Minibinder mutations against AP-4-A phosphorylase

The target is AP-4-A phosphorylase.

Target sequence: MRAKGILLTMSERLWAPWRMQYVSTAGKSDTGCIFCIKPAEEQDEVNLIVLRGAQAFAMLNLFPYTSGHLMVAPYRHTGDILSLSDEESLDLWRLMQRCVRVLQQVYQPEGFNIGFNIGRAAGAGIEGHLHLHIVPRWHGDTNFMTTISETRVLPETLDETYRRLKTAFQEEGNDG

Starting binder: EVYILQAGLLKYEYFTEDGIDYYKLTYALELEDEDGNVYYEDWAFIVRAENVNEIIAAMRLNQ

Computed backbone of the complex, before any changes:
């Protein structure tokens, strides 16, 4: 998808220049593996980490397919699912279950797609570090984000998603 | 010239300047330069409040 006319020029017909003012700013640039870097920082709100376990953690996907799209990753940098210890595998699974419970409470989805994309052929964005996707689903949700944005109500932001999920995790507490 | 591959809306902040209502939209972006290098930045866009929903919808459609 091209963004030339959206962000950097005033000439694109889909984006009439007189209707938008652009301000380009340098944001933080992530280098290296985000699944290694972000959990090592003490900035969970900035890094959108919603839950930490002993061997794995959960964070928001910055480019969600649907509202509440989460990823659960081990702290250890490995892209090899066969290399996970029993302890790592159990913690990852238990965090996934907690995420599903909270997502059901907050969003009441009709279903989930849960899984790994292993290797570039499967569409992995970061091949070297396993991350389990948890994607809430609704009937007809291929245009879900577009449908929400067609209302006069502004769509939910990632910061708002973080606050809702963080609150929900805190209210449930640890079940052990 | 850069290409936006994916965009995630992080936050928006309302403000008024000289009697005109605005939103500052902050996006997390996956970008590609003219050489095909993929990288990540957060960008802020200041838009008139009356146009904000059209801009958000267009950011989603141009991914």
């Amino acid at each position: 998808m091209r963004a030339k006319g959206i962000l950097l020029t005033m000439s694109e017909r889909l984006w009439a220049p007189w209707r938008m003012q652009y301000v380009s700013t340098a944001g933080k640039s992530d280098t290296g593996c985000i699944f290694c870097i972000k959990p090592a920082e003490e900035q969970d709100e900035v890094n959108l980490i919603v839950l930490r376990g002993a061997q794995a953690f959960a964070m928001l996907n910055l480019f969600p397919y649907t509202s509440g799209h989460l990823m659960v990753a081990p702290y250890r940098h490995t892209g090899d699912i066969l290399s996970l210890s029993d302890e790592e595998s159990l913690d990852l699974w238990r965090l996934m279950q907690r995420c599903v419970r909270v997502l059901q409470q907050v969003y009441q989805p009709e279903g989930f797609n849960i899984g790994f994309n292993i290797g570039r052929a499967a569409g992995a964005g970061i091949e070297g570090h396993l991350h389990l996707h948890i994607v809430p689903r609704w009937h007809g949700d291929t245009n879900f984000m577009t449908t929400i944005s067609e209302t006069r109500v502004l769509p939910e932001t990632l910061d708002e998603t973080y606050r809702r999920l963080k609150t929900a995790f805190q209210e449930e507490g640890n079940d052990g | 010239e850069v290409y936006i591959l994916q965009a995630g809306l992080l936050k928006y902040e309302y403000f008024t300047e000289d009697g005109i209502d605005y939103y500052k939209l902050t996006y997390a972006l996956e970008l590609e330069d003219e050489d095909g290098n993929v990288y990540y930045e957060d960008w802020a866009f200041i838009v008139r409040a009356e146009n904000v929903n059209e801009i958000i919808a267009a950011m989603r459609l141009n991914q």

Every structure here is a prediction, and every statement about binding is inferred from those structures rather than measured.

The first mutant is Asp42Ile, in the binder's third strand, where the aspartate grazes target Thr25 and Ala26. Predicted affinity falls sharply, and the starting design stays the reference. The model cannot place the mutant reliably. A branched hydrocarbon may suit this largely polar target loop poorly.

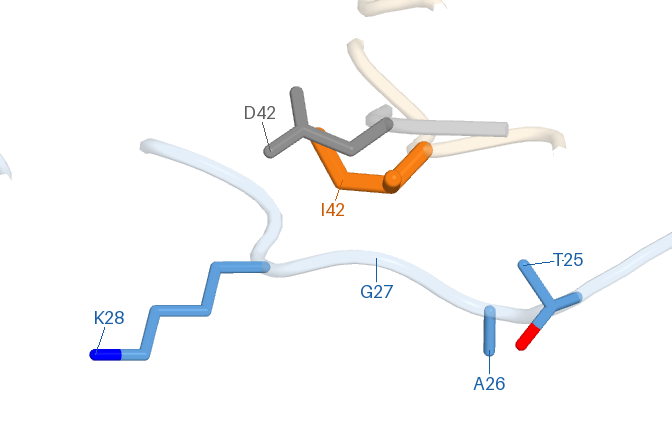
Asp42Ile overlaid on the reference pose near target Thr25 and Ala26, with the old side chain gray, the new one orange and target residues blue. In every panel, a dashed line is a polar contact in that particular model; only those that persist from model to model count as bonds in the text.

Tyr12Arg changes a first-strand residue that rests against target Leu154 and Thr157. Predicted affinity rises, and this mutant becomes the reference. Arginine keeps both contacts, hydrogen-bonds to the backbone of target Pro155 and forms a salt bridge with target Glu160. Elsewhere, binder Phe45 gains contact with target Met20. Arginine probably fits because its aliphatic stem replaces the ring's packing while its charged tip reaches polar partners.

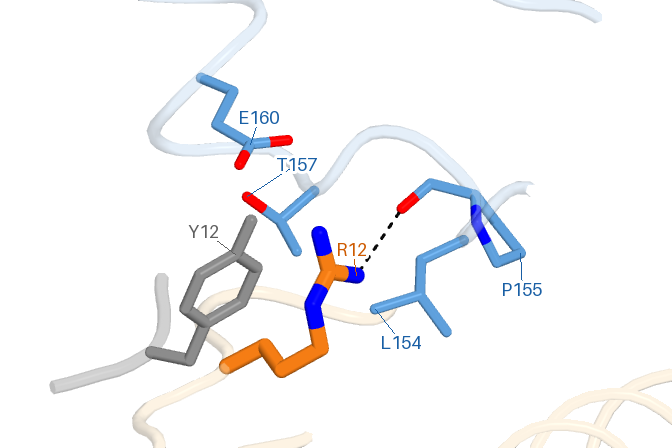
Tyr12Arg with target Leu154, Pro155, Thr157 and Glu160.

Arg12Glu/Ala44Thr reverses the charge paired with target Glu160 and enlarges a third-strand alanine that brushes target Gln21. The mutant is much less likely to bind, by the model, and is dropped. No dependable complex emerges. Repulsion from Glu160 is a plausible cause, though the threonine may contribute.

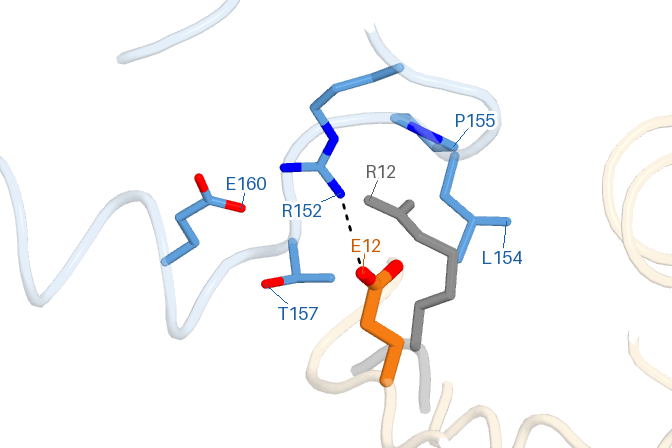
Arg12Glu with target Leu154, Pro155, Thr157 and Glu160.

Leu9Glu alters a first-strand leucine that lies against target Thr157 and shares a backbone hydrogen bond with target Leu158. It badly underperforms the reference in silico, and its placement is uncertain. Glutamate could make the same backbone bond, so the likelier problem is a charge where nonpolar packing used to be.

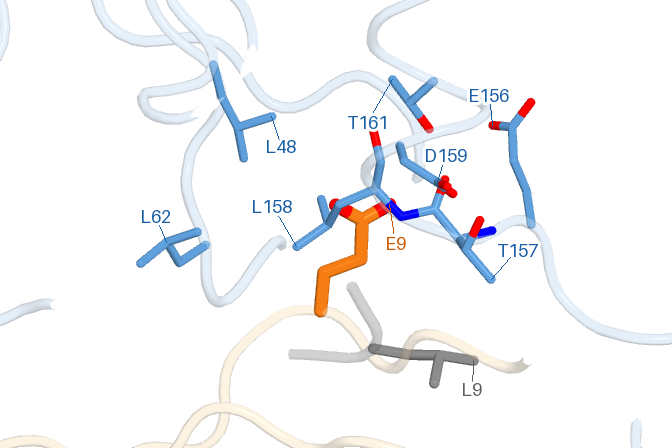
Leu9Glu overlaid on the reference pose near target Thr157, Leu158 and Asp159.

In Asp42Asn/Asn53Asp, the binder's Asp42 lightly contacts target residues Tyr22 to Thr25, and its helix residue Asn53 skims target Ile148 and Arg152 to Pro155. Predicted affinity decreases, so the reference stands. Asn42 finds no lasting partner, Asp53 only grazes target Leu154, and binder Arg60 leaves target Met145. A charge beside that mostly hydrophobic patch may be costly, but the two mutations cannot be separated.

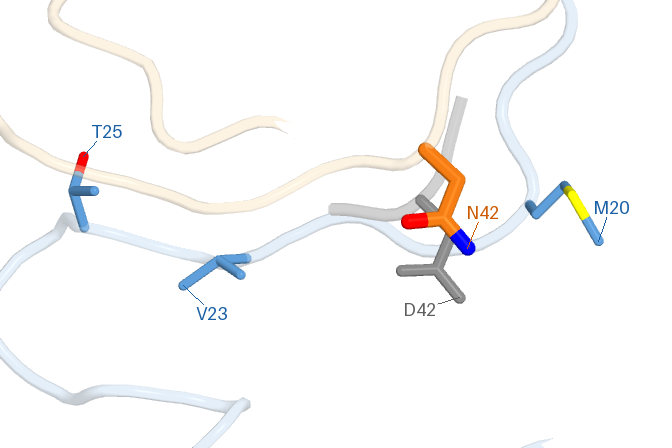
Asp42Asn with target Met20, Val23 and Thr25.

Lys24Arg replaces a second-strand lysine that has no persistent contact with the target. Predicted affinity falls, and the lysine stays. The model is unsure how the mutant docks, and the contacts offer no explanation.

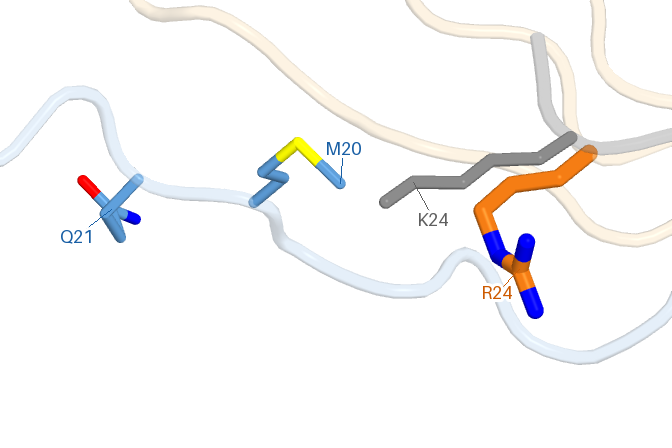
Lys24Arg with target Met20 and Gln21.

Glu1Tyr/Ala57Leu changes the binder's first residue, which brushes target Lys4, and a helix alanine just touching target Met145. This mutant is far less likely to bind than the reference, by the model, and has no well-defined binding mode. Lost charge attraction to Lys4 or crowding near Met145 could be responsible.

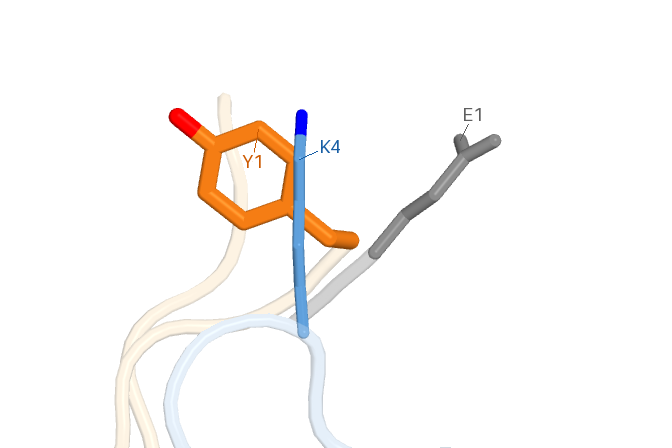
Glu1Tyr overlaid on the reference pose beside target Lys4.

Tyr3Phe/Ile46Leu involves two strand residues with only glancing contacts, the tyrosine to target Lys4 and Gly5 and the isoleucine to target Trp18 and Arg19. Predicted affinity is about the same, and the reference is kept. Phe3 settles against target Arg2 and Leu46 grazes target Met20, while binder Arg60 loses target Met145. These conservative changes appear to trade one minor contact for another.

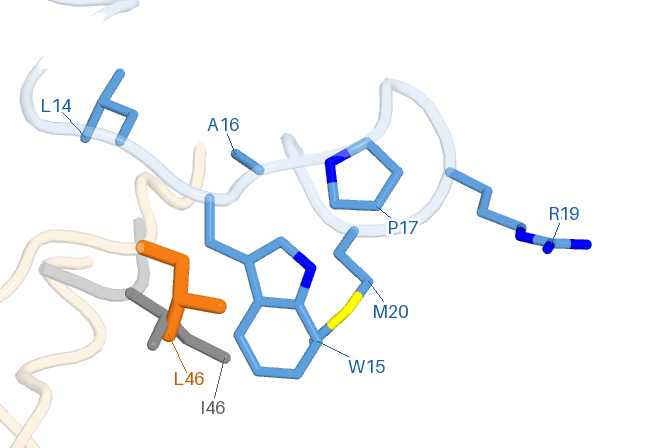
Ile46Leu with target Trp15, Arg19 and Met20.

Glu41Asp/Asn53Leu shortens a third-strand glutamate that hydrogen-bonds to target Tyr22, and replaces the helix asparagine skimming target Ile148 and Arg152 to Pro155. Predicted affinity increases greatly, and the mutant becomes the reference, carrying Arg12 with it. Asp41 hydrogen-bonds to target Ser24 and sits against target Gly27, and binder Asp42 gains a backbone hydrogen bond with target Thr25. Leu53 nestles against target Ile148, Arg152 and Leu154. Binder Arg60 and Asn62 lose their contacts with target Met145 and Ile6, respectively. The shorter acid may let the strand lie closer to the target loop while leucine covers a hydrophobic patch, but neither mutation can be credited alone.

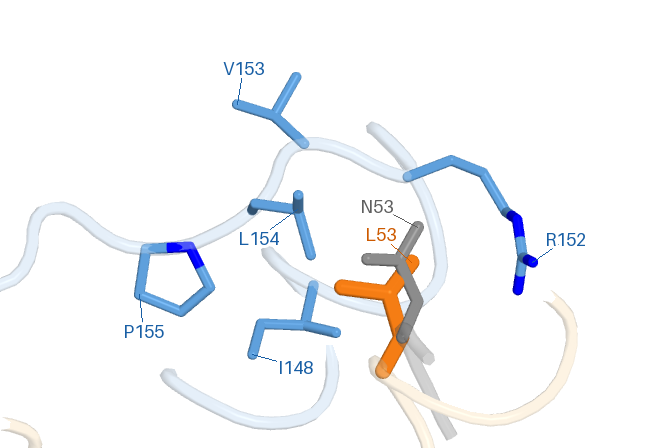
Asn53Leu with target Ile148, Arg152 and Leu154.

Tyr39Phe/Asn51Asp removes the hydroxyl from a third-strand ring lying against target Lys28, and adds a charge at a helix position with no regular target partner. Predicted affinity hardly moves, and neither mutation is adopted. Phe39 keeps the Lys28 contact, suggesting that the ring is what matters, and Asp51 remains unengaged. The binder does shift, losing the backbone hydrogen bonds from its Tyr40 to target Ser29 and its Ala44 to target Val23.

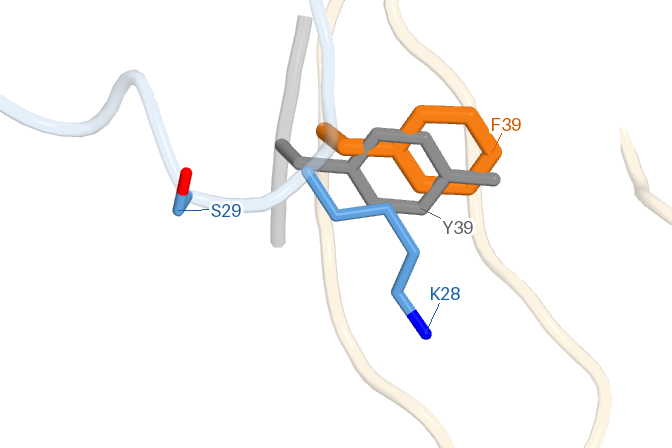
Tyr39Phe with target Lys28 and Ser29.

Lys24Arg/Asp42Ile combines a change at the binder's unengaged lysine with one at the aspartate now backbone-bonded to target Thr25. It underperforms the reference by a wide margin in silico and yields no trustworthy complex. Each mutation was unfavorable alone in an earlier design, so both may contribute.

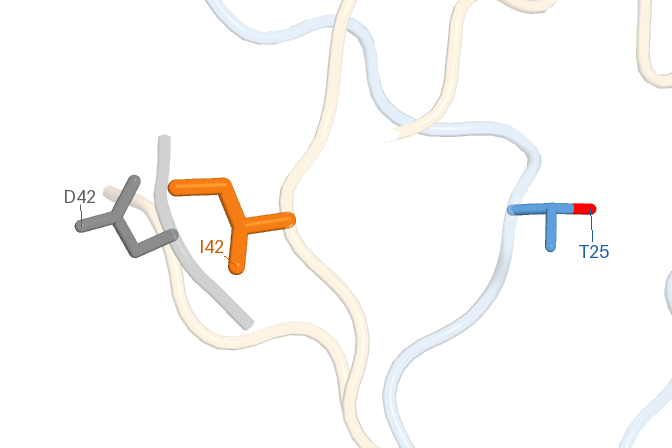
Asp42Ile with target Thr25.

Glu1Arg/Val47Gln reverses the charge that brushes target Lys4 and replaces a third-strand valine with no consistent target contact. Predicted affinity falls steeply, leaving the reference in place. The model settles on no clear arrangement. Arginine may be repelled by the target's basic N-terminus, or glutamine may weaken the binder's sheet, since valine favors strands.

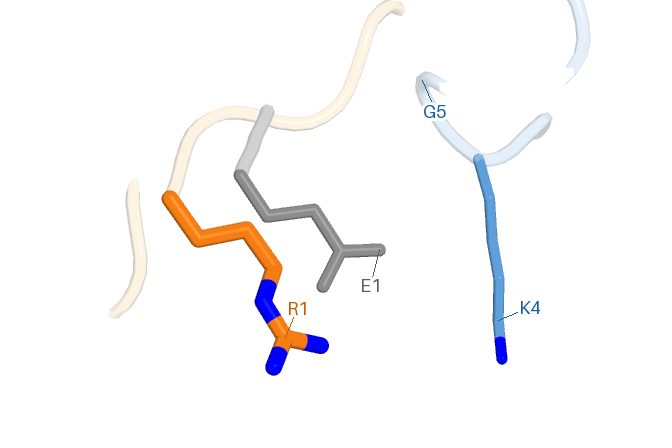
Glu1Arg overlaid on the reference pose near target Lys4 and Gly5.

Lys24Arg/Tyr39Phe changes the same unengaged lysine along with the ring against target Lys28. By the model, binding is much less likely than for the reference, and the docking is unreliable. Phe39 was tolerated alongside Asp51, which points toward Arg24 as the cause.

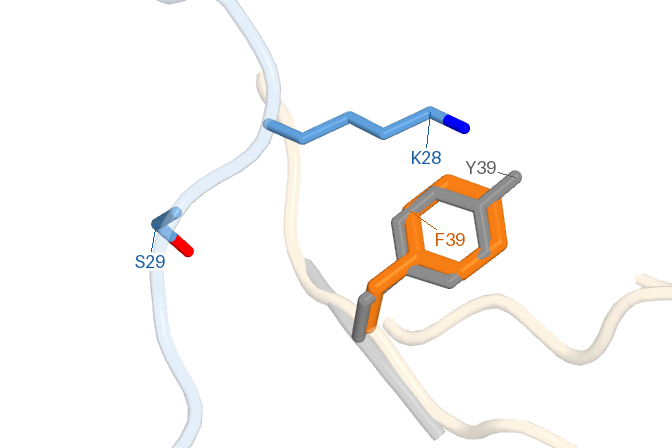
Tyr39Phe overlaid on the reference pose near target Lys28 and Ser29.

Lys24Arg is next made alone in the current reference, where the lysine still lacks a stable target partner. Predicted affinity decreases sharply, and the mutant is set aside. Arginine also makes no lasting contact, but the binder moves. Its Tyr40 and Ala44 lose their backbone bonds to target Ser29 and Val23, while its Asn62 regains target Ile6. Tyr39Phe/Asn51Asp lost the same bonds at no evident cost, so the contacts do not explain the drop.

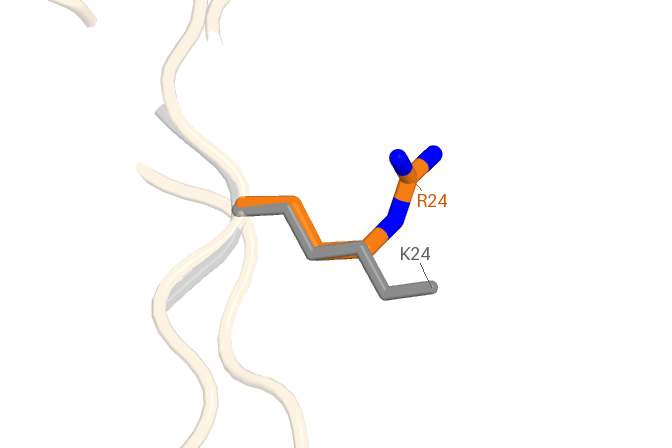
Lys24Arg, with no target residue close enough to be drawn.

Lys24Arg/Ala28Pro pairs that substitution with one at a second-strand alanine resting on target Leu62. The mutant strongly underperforms the reference in silico, and no convincing complex is found. Proline lacks the backbone NH used in strand pairing and could distort the sheet, but Arg24 alone is enough for a large loss.

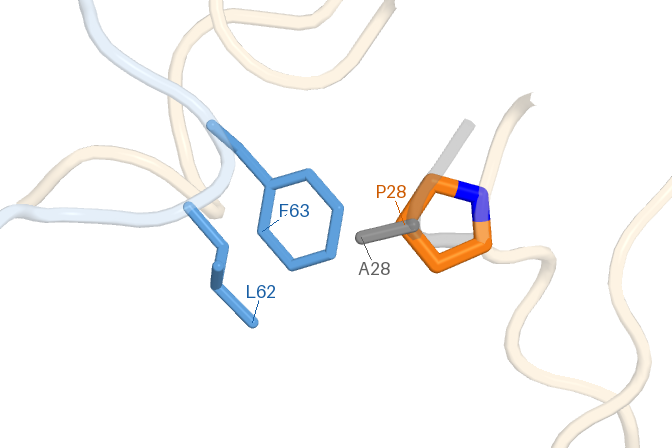
Ala28Pro overlaid on the reference pose near target Leu62 and Phe63.

Leu53Asp/Asn62Asp puts acids at two helix positions, where the leucine lies against target Ile148, Arg152 and Leu154 and the asparagine grazes target Met1 and Leu7. Predicted affinity falls a long way, and the reference holds. Asp53 retains only a light touch on Leu154, and Asp62 disengages. As the binder shifts, its Val52 loses target Leu154 and its Tyr3 meets target Leu7. Both mutants containing Asp53 fare worse, consistent with a nonpolar preference here, though neither isolates it.

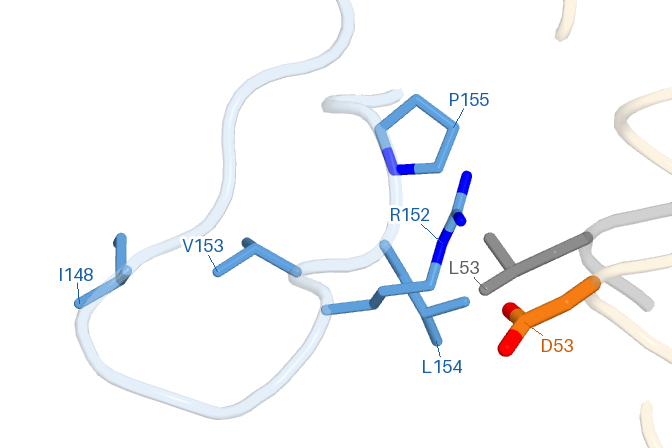
Leu53Asp with target Ile148, Arg152 and Leu154.

Arg12Tyr restores the original residue in place of the arginine that contacts target Leu154, Pro155, Thr157 and Glu160. Predicted affinity decreases, so arginine is retained. Tyrosine keeps the packing with Leu154 and Thr157 but loses the Pro155 hydrogen bond and the Glu160 salt bridge. New hydrogen bonds from binder Tyr3 to target Arg2 and from the binder's Leu10 backbone to target Thr157 apparently do not compensate, supporting the value of arginine's polar contacts.

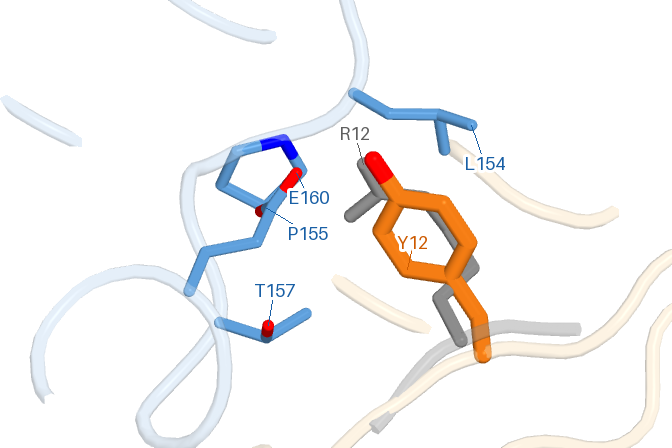
Arg12Tyr with target Leu154, Pro155, Thr157 and Glu160.

The best design overall is Tyr12Arg/Glu41Asp/Asn53Leu, which far outperforms the starting binder in silico and has a confidently modelled interface.

Final binder: EVYILQAGLLKREYFTEDGIDYYKLTYALELEDEDGNVYYDDWAFIVRAENVLEIIAAMRLNQ

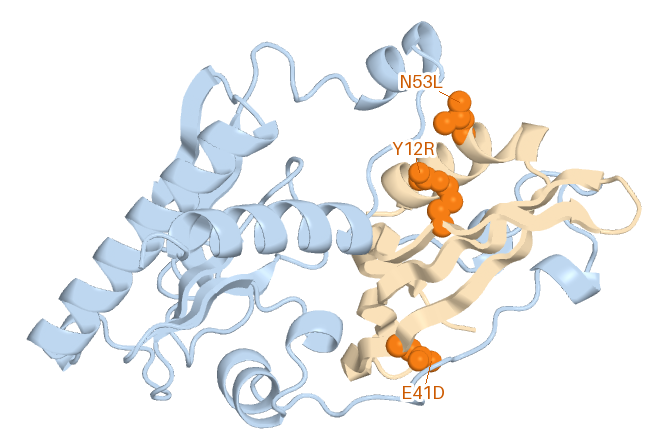
The final complex, with the target pale blue, the binder pale orange and the side chains that differ from the start as orange spheres.

The predictions favor a binder that pairs its strands with two stretches of this target. Binder Leu9 and Leu10 make backbone bonds to target Leu158 and Asp159, while binder Tyr40, Asp42 and Ala44 do so with target Ser29, Thr25 and Val23. Along the first stretch, the model prefers leucine to an acid at binder position 9, and arginine at 12 to reach target Pro155 and Glu160. Along the second, the best design has an aromatic ring at 39 against target Lys28 and short acids at 41 and 42. On the helix, it has leucine at 53 covering target Ile148 and Leu154, although the gain from Leu53 was seen only together with Asp41.

The predictions argue against Glu9, Ile42 and Arg24, each unfavorable alone, even though position 24 has no stable target contact. Acids at 12 or 53, loss of Glu1 and proline at 28 also look best avoided, but that evidence comes only from double mutants.